The starting design is a nanobody that sits against a helical stretch of a DUF305 domain-containing protein from Alphaproteobacteria. Nothing here has been assayed: all structures and all effects on binding are computed predictions.

Target sequence: MRSRMTLLMAIGLSVSTAAIAQTDGFASAMDAAMTRMHGAMMTGYSNDPDRDFARMMIPHHQGAIDMAEIELRYGKDERLRRLAQGIIVEQRQEIAVMQGILSEGGALPRHTGPTATGHPHHGDRS

Starting design: QVQLVESGGGLVQAGGSLRLSCGASGTTSSIFFMGWYRQASGKQRELVASIISGYAPKYADSVKGRFTISRDNAKNTVYLQMNSLKPEDTAVYYCKALTLVGGTTYEYWGQGTQVTVSS

This is the structural model for those sequences.
């Protein structure tokens, strides 16, 4: 009478690998956003607290925007989705204000879109 | 696409007044920053005054109480009223604008207008 049940247990290990590959969506995206934000905030300090605040808060706000976009991709609670949309709009405006303030004393911060006209390398020709 | 045109520069005696204008044209609805800079011969360009939408104007210490930045109600024009002018105010004055479009900030400059203050 049959004694060959042990063969089926070896197959279960390969299925575990496929299931793990499918779990990295929201959590992985949030972890990546936090890592980028933290790294970009670590720019060192100058003798100017106002400039240091703006330089640190720009990537902080970008991180919040990134996380809000992840909520819009994965989230289902319409109240939180609406809040995330508000975060994106408001913090983009705050980033722009801080960039404007920083630009008063020099070149725009590192993450700016293409320079539109007149100064192809912002600050290189000063 | 924004174009800036300064006007109102010229020669003025010390103690006199001058009003600069900067007209913006093109896709101007996204402008959130407008400012005046100046560059004296042999010196670095410096901020004179700026307006950020929703914020009080900012002034360089050297011009506080003498210069006033303002916006026209028709929008897209910024003014610099310069009173009690001094020879050290002599410079080329430049207008700058920043726009926010699709989450990206873009920078625009005018060609400049000469202000000369004689003693």

Residues are numbered sequentially along each chain, not by an antibody scheme. In the binder's CDR1, F32 rests on target A96, and F33 on target G100 and E104. In CDR2, I52 covers target V97 and I101, Y55 also meets V97, and S50 hydrogen-bonds to target E104. From the framework, L47 lies against that same glutamate, and Y37 hydrogen-bonds to the backbone of target S103. In CDR3, K96 bonds to both the backbone and side chain of that serine, L100 leans on target Q93 and A96, and T105 hydrogen-bonds to target Q99. All edits are to the binder, and each is made on the best design so far and compared with it.

After T105->H + E107->T, both in CDR3, the binder is predicted to bind far more loosely. T105 had a hydrogen bond to target Q99, while E107 had no stable partner, and the edited binder cannot be placed reliably on the target. A bulky imidazole may not fit where the small threonine did, but the effects of the two edits cannot be separated.

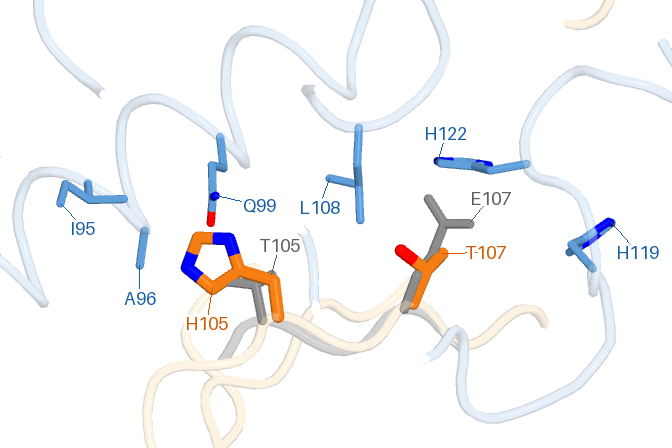
T105->H + E107->T laid onto the earlier pose near target A96, Q99 and L108, with old side chains gray, new ones orange and target residues blue. In every panel, a dashed line is a polar contact in that particular model; the discussion ignores those that don't recur across predictions.

L100->I is predicted to impair binding to the target. This CDR3 leucine lies against target Q93 and A96, and with isoleucine the binder has no dependable pose. The two residues are equally large and similarly hydrophobic, so shape is the likely issue: isoleucine branches closer to the backbone and may meet the helix less snugly.

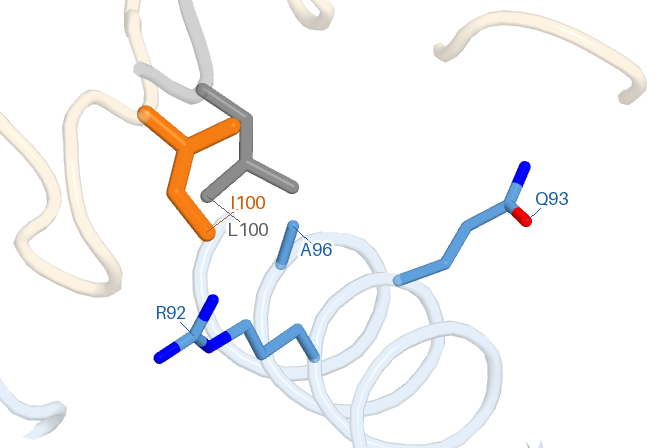
L100->I beside target R92, Q93 and A96.

If we introduce E107->Q, we expect steady binding. The CDR3 glutamate made no lasting contact, and the glutamine only grazes target L108 in a shifted pose. The negative charge here appears dispensable, at least when a polar side chain of similar size replaces it. The edit is not kept.

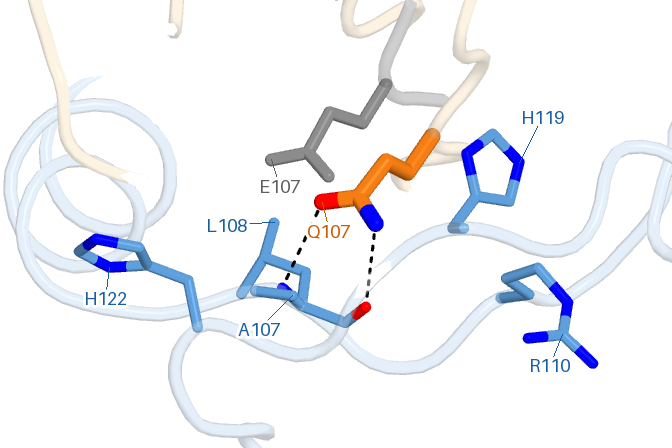
E107->Q with target A107, L108, R110, H119 and H122.

After G103->D, the binder is expected to bind about as before. The CDR3 glycine only brushed target R92, whereas the aspartate settles against it and the pose moves. A carboxylate is a natural neighbor for arginine, but the modelled contact is packing rather than a salt bridge and brings no clear gain. The starting design remains the best design so far.

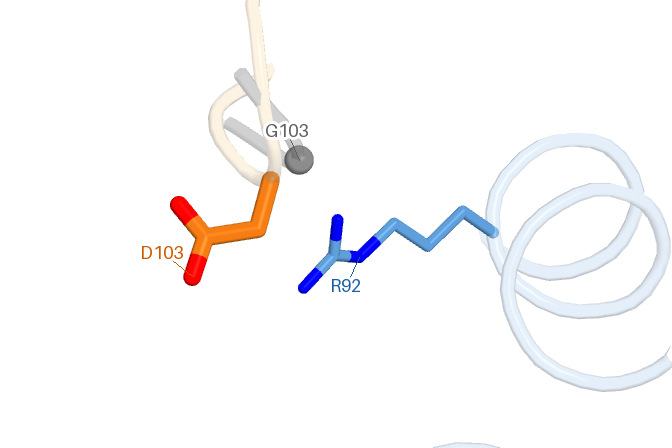
G103->D next to target R92.

F32->I + T104->N weakens predicted binding to the target. In CDR1, F32 rested on target A96, and I32 reaches both A96 and V97. CDR3 position 104 has no stable contact as either residue. The pose shifts, giving binder K58 a salt bridge to target E104, binder T105 a backbone-to-backbone hydrogen bond with target H121, and binder Y106 a contact with target P120. These gains do not explain the decline, which could come from either edit. A longer contact list need not mean a better design.

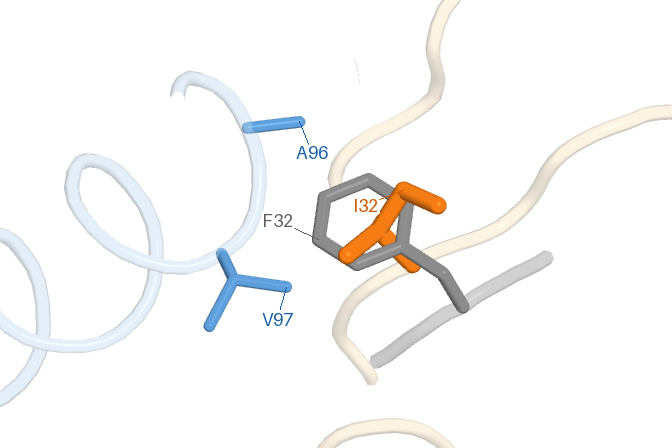
The F32->I edit beside target A96 and V97.

With I52->V + K96->P, what we expect to see is much looser binding. I52 in CDR2 covered target V97 and I101, and K96 at the base of CDR3 hydrogen-bonded to target S103. No reliable pose remains. Valine shortens the hydrophobic reach, while proline removes the lysine's amine and constrains the backbone, so either could be responsible.

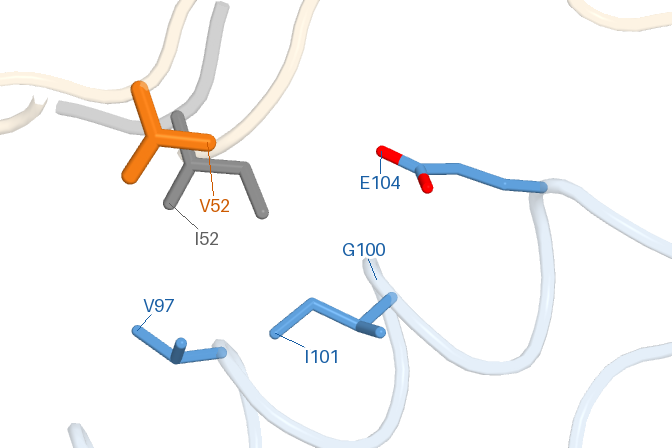
I52->V laid onto the earlier pose, with target V97, G100, I101 and E104.

After T104->F, the binder is predicted to bind more loosely. Neither the threonine nor the phenylalanine at this CDR3 position holds a steady contact with the target, although the pose shifts. The contacts offer no explanation for the loss, and the added ring finds no lasting partner.

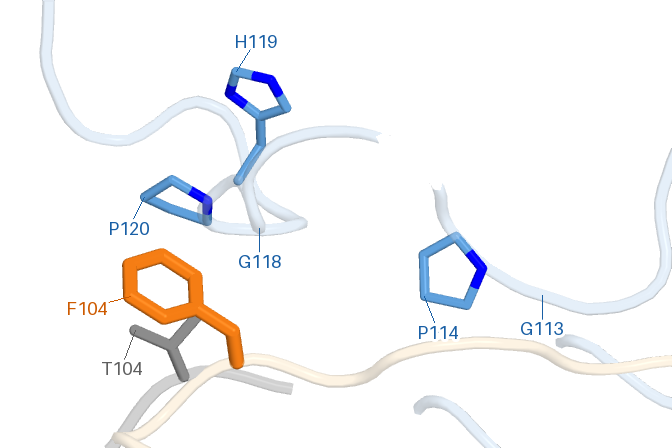
T104->F with target G113, P114, G118, H119 and P120.

F32->W is predicted to impair binding severely. The CDR1 phenylalanine sat on target A96, and with tryptophan the binder finds no trustworthy placement. The edit preserves aromatic character, so the larger indole may simply be a poor match for the space over this small alanine.

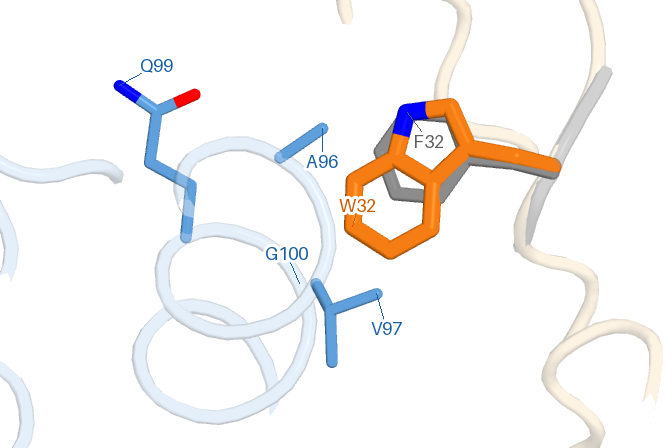
F32->W laid onto the earlier pose, with target A96, V97, Q99 and G100.

If we introduce L98->R, the prediction is much looser binding. L98 in CDR3 only skimmed target G100 and S103, yet replacing it leaves the complex without a settled arrangement. A long, charged side chain probably suits this spot poorly, since the target's glycine offers nothing to balance the charge. A light contact does not guarantee that a position is free to change.

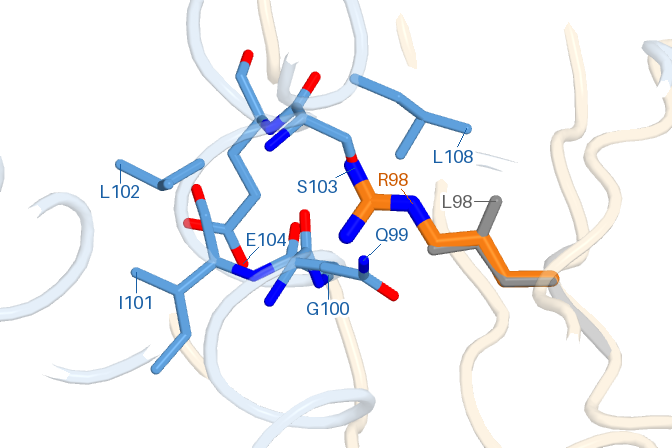
L98->R laid onto the earlier pose, along target Q99 to E104 and L108.

After E107->F, the binder is expected to bind more loosely. The glutamate had no regular partner, and the phenylalanine now lies against H121 in the target's histidine-rich tail, so the contacts alone do not account for the decline. Since glutamine was tolerated, this CDR3 position may prefer a polar side chain to a hydrophobic ring.

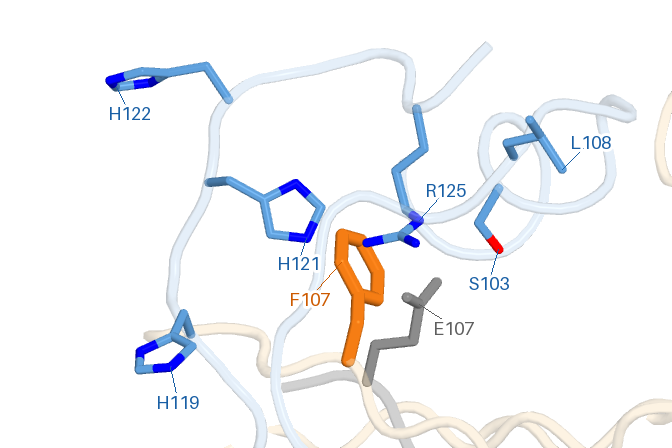
E107->F with target S103, L108, H119, H121, H122 and R125.

F32->L sharply impairs predicted binding to the target. With leucine in place of the ring that rested on target A96, the binder cannot be positioned with any assurance. Both a larger aromatic and a smaller aliphatic residue have now fared badly on their own, and the design carrying isoleucine also lost ground. This CDR1 site appears to need phenylalanine's particular size and flat shape.

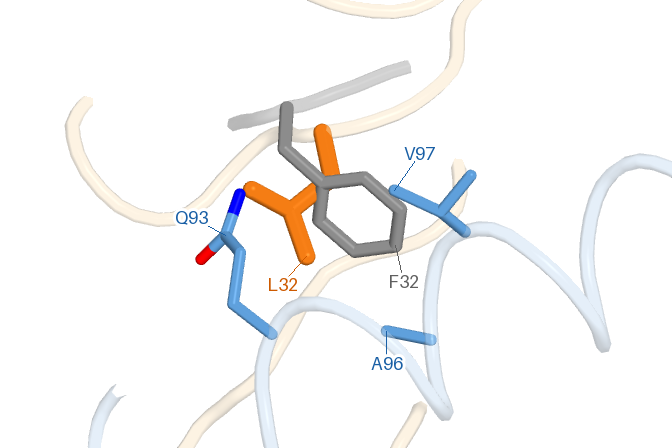
F32->L beside target Q93, A96 and V97.

If we introduce G103->D + T105->V, we expect tighter binding. In a shifted pose, binder D103 rests against target R92, which the glycine only brushed. Position 105 trades its hydrogen bond to target Q99 for a valine contact with target A96. Valine has nearly threonine's shape, with a methyl replacing the hydroxyl, and plausibly suits the nonpolar alanine. Because G103->D alone changed little, the valine appears to make the difference, at least with the aspartate present. Both edits are carried forward in the new best design so far.

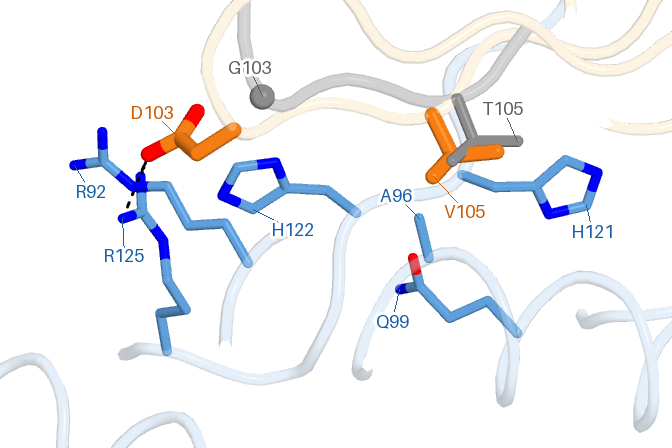
G103->D + T105->V with target R92, A96, Q99, H121, H122 and R125.

After K96->A, the binder is predicted to bind far more loosely. The lysine reached from the base of CDR3 to the backbone and side chain of target S103, and without it no convincing pose emerges. Alanine has neither the length nor the donor group for those hydrogen bonds. This single edit points to the lysine side chain as an anchor, in line with the earlier design carrying proline.

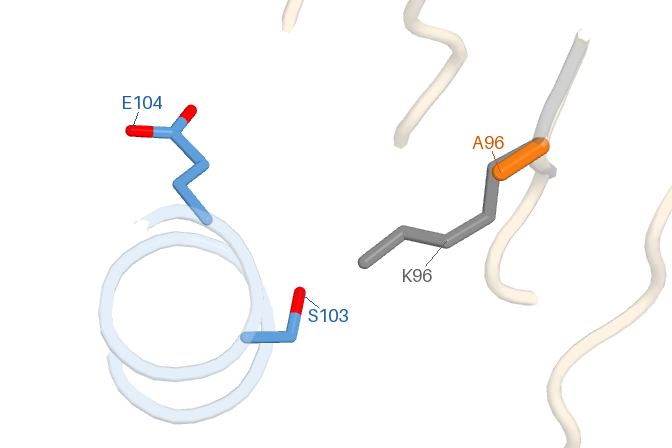
K96->A laid onto the earlier pose, with target S103 and E104.

S50->N + Y106->S is expected to impair binding heavily. S50 in CDR2 hydrogen-bonded to target E104, Y106 in CDR3 had no persistent target contact, and the edited binder's placement is uncertain. Asparagine may be too long to reproduce the serine's bond, or losing the tyrosine may unsettle the loop. This design cannot distinguish the two.

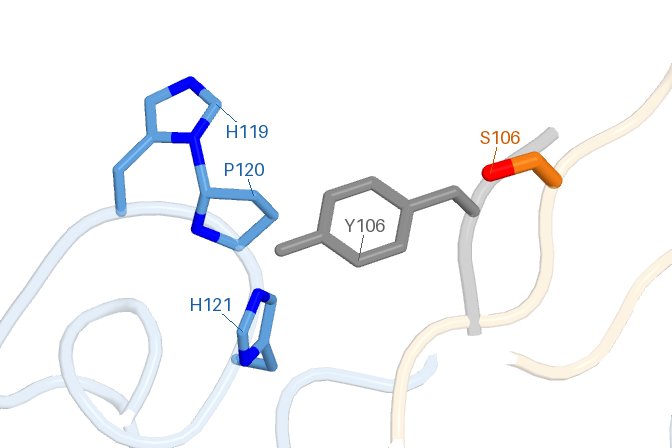
The Y106->S edit near target H119, P120 and H121.

With D103->L, what we expect to see is looser binding. Leucine at this CDR3 position lies against target R92 just as aspartate did, so the contacts do not show the cause. One possibility is that a hydrophobic group sits less comfortably beside the arginine's charge than either a carboxylate or a glycine, which has no side chain to accommodate.

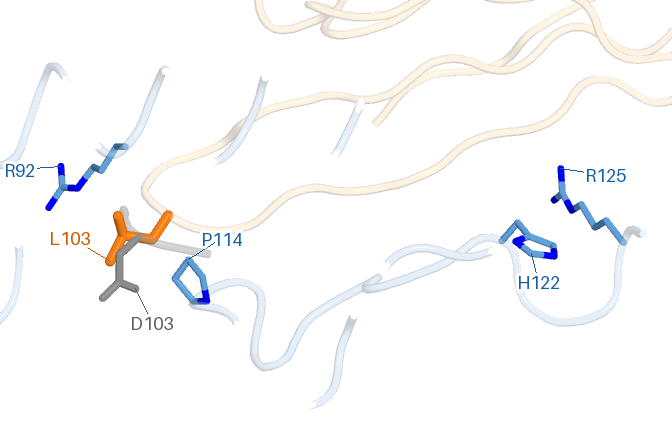
D103->L with target R92, P114, H122 and R125.

After K96->N + G102->Y, both in CDR3, the binder is predicted to bind much more loosely. K96 hydrogen-bonded to target S103 and G102 lightly touched target R92, and the edited binder has no well-defined pose. Asparagine can donate hydrogen bonds but is shorter than lysine and uncharged, so the result fits the other replacements at 96. A tyrosine in place of a flexible glycine could also be disruptive.

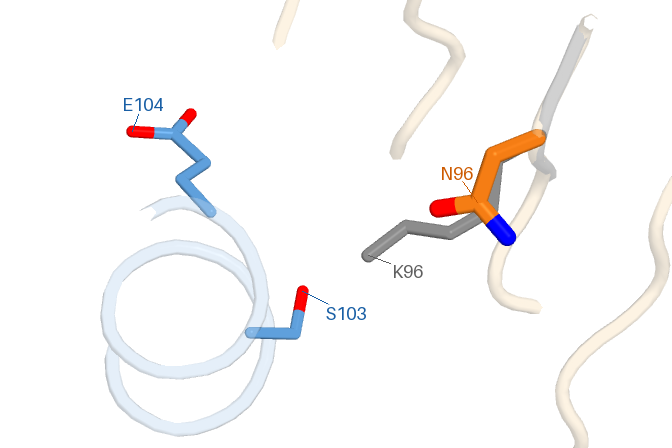
K96->N laid onto the earlier pose, with target S103 and E104.

I52->V + V105->S greatly weakens predicted binding to the target. I52 in CDR2 covered target V97 and I101, V105 in CDR3 met target A96, and the complex is no longer modelled reliably. Both edits remove nonpolar surface that lay against the helix, a plausible cause. I52->V has now appeared in two designs that fared badly, but never alone, so its own cost is unknown.

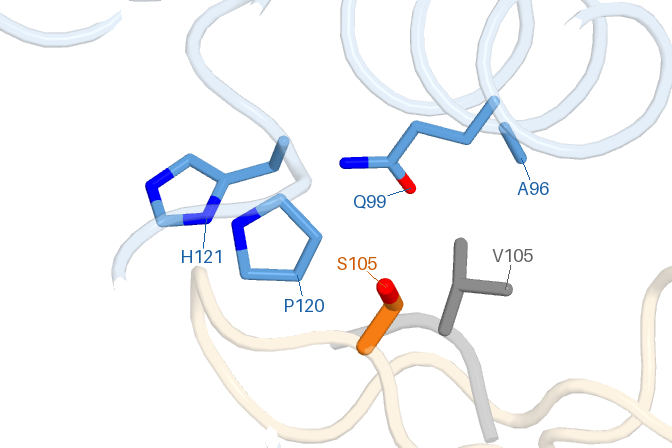
The V105->S edit with target A96, Q99, P120 and H121.

If we introduce F33->Y, the prediction is much tighter binding. The CDR1 phenylalanine lay over target G100 and E104. Tyrosine keeps the contact with E104 and adds a hydrogen bond to it. The pose shifts, and binder Y37 and K96 lose their bonds to the backbone of target S103, though K96 still holds that serine's side chain. The likely reason for the gain is that the hydroxyl gives the glutamate a polar partner while the ring continues to cover it. The edit is kept.

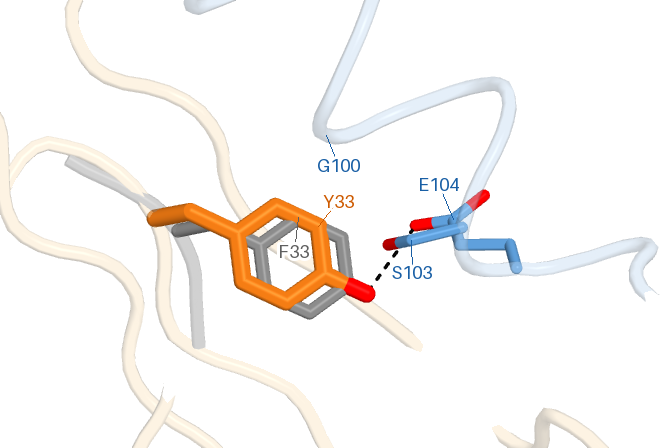
F33->Y with target G100, S103 and E104.

The best design overall carries F33->Y + G103->D + T105->V. It is predicted to bind far better than the start, with a confidently modelled interface.

Final design: QVQLVESGGGLVQAGGSLRLSCGASGTTSSIFYMGWYRQASGKQRELVASIISGYAPKYADSVKGRFTISRDNAKNTVYLQMNSLKPEDTAVYYCKALTLVGDTVYEYWGQGTQVTVSS

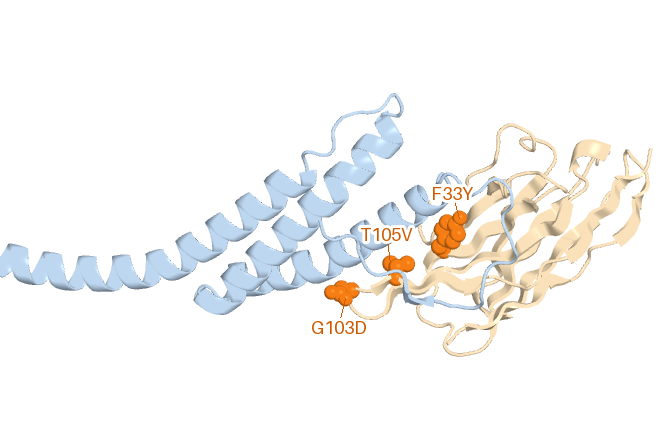
The whole final complex, with the target pale blue, the binder pale orange and the side chains that differ from the start as orange spheres.

The predictions favor a binder that follows the target's helix from R92 to E104, with hydrogen bond donors toward one end and closely fitted nonpolar side chains along the middle. Target E104 takes hydroxyls from binder Y33 and S50, with binder Y37 and L47 lying against it. Target S103 is best served by the long lysine at binder 96. Around target A96, the preferred binder residues are phenylalanine at 32, leucine at 100 and valine at 105. Binder I52 and Y55 cover target V97, I52 also reaches target I101, and binder L98 rests on target G100. Beside target R92, aspartate at binder 103 does better than leucine, although it brings no clear gain over glycine by itself.

The predictions argue against resizing the binder's F32, shortening its K96, changing the branching of its L100 or placing arginine at its position 98. They also disfavor phenylalanine at binder 104 or 107, where a new ring costs predicted binding whether or not it reaches the target's tail. Binder S50 and I52 are sensible to retain, though they were only changed alongside other edits. The favored changes preserve a side chain's shape while matching its chemistry to the target: a hydroxyl toward the glutamate and a methyl toward the alanine.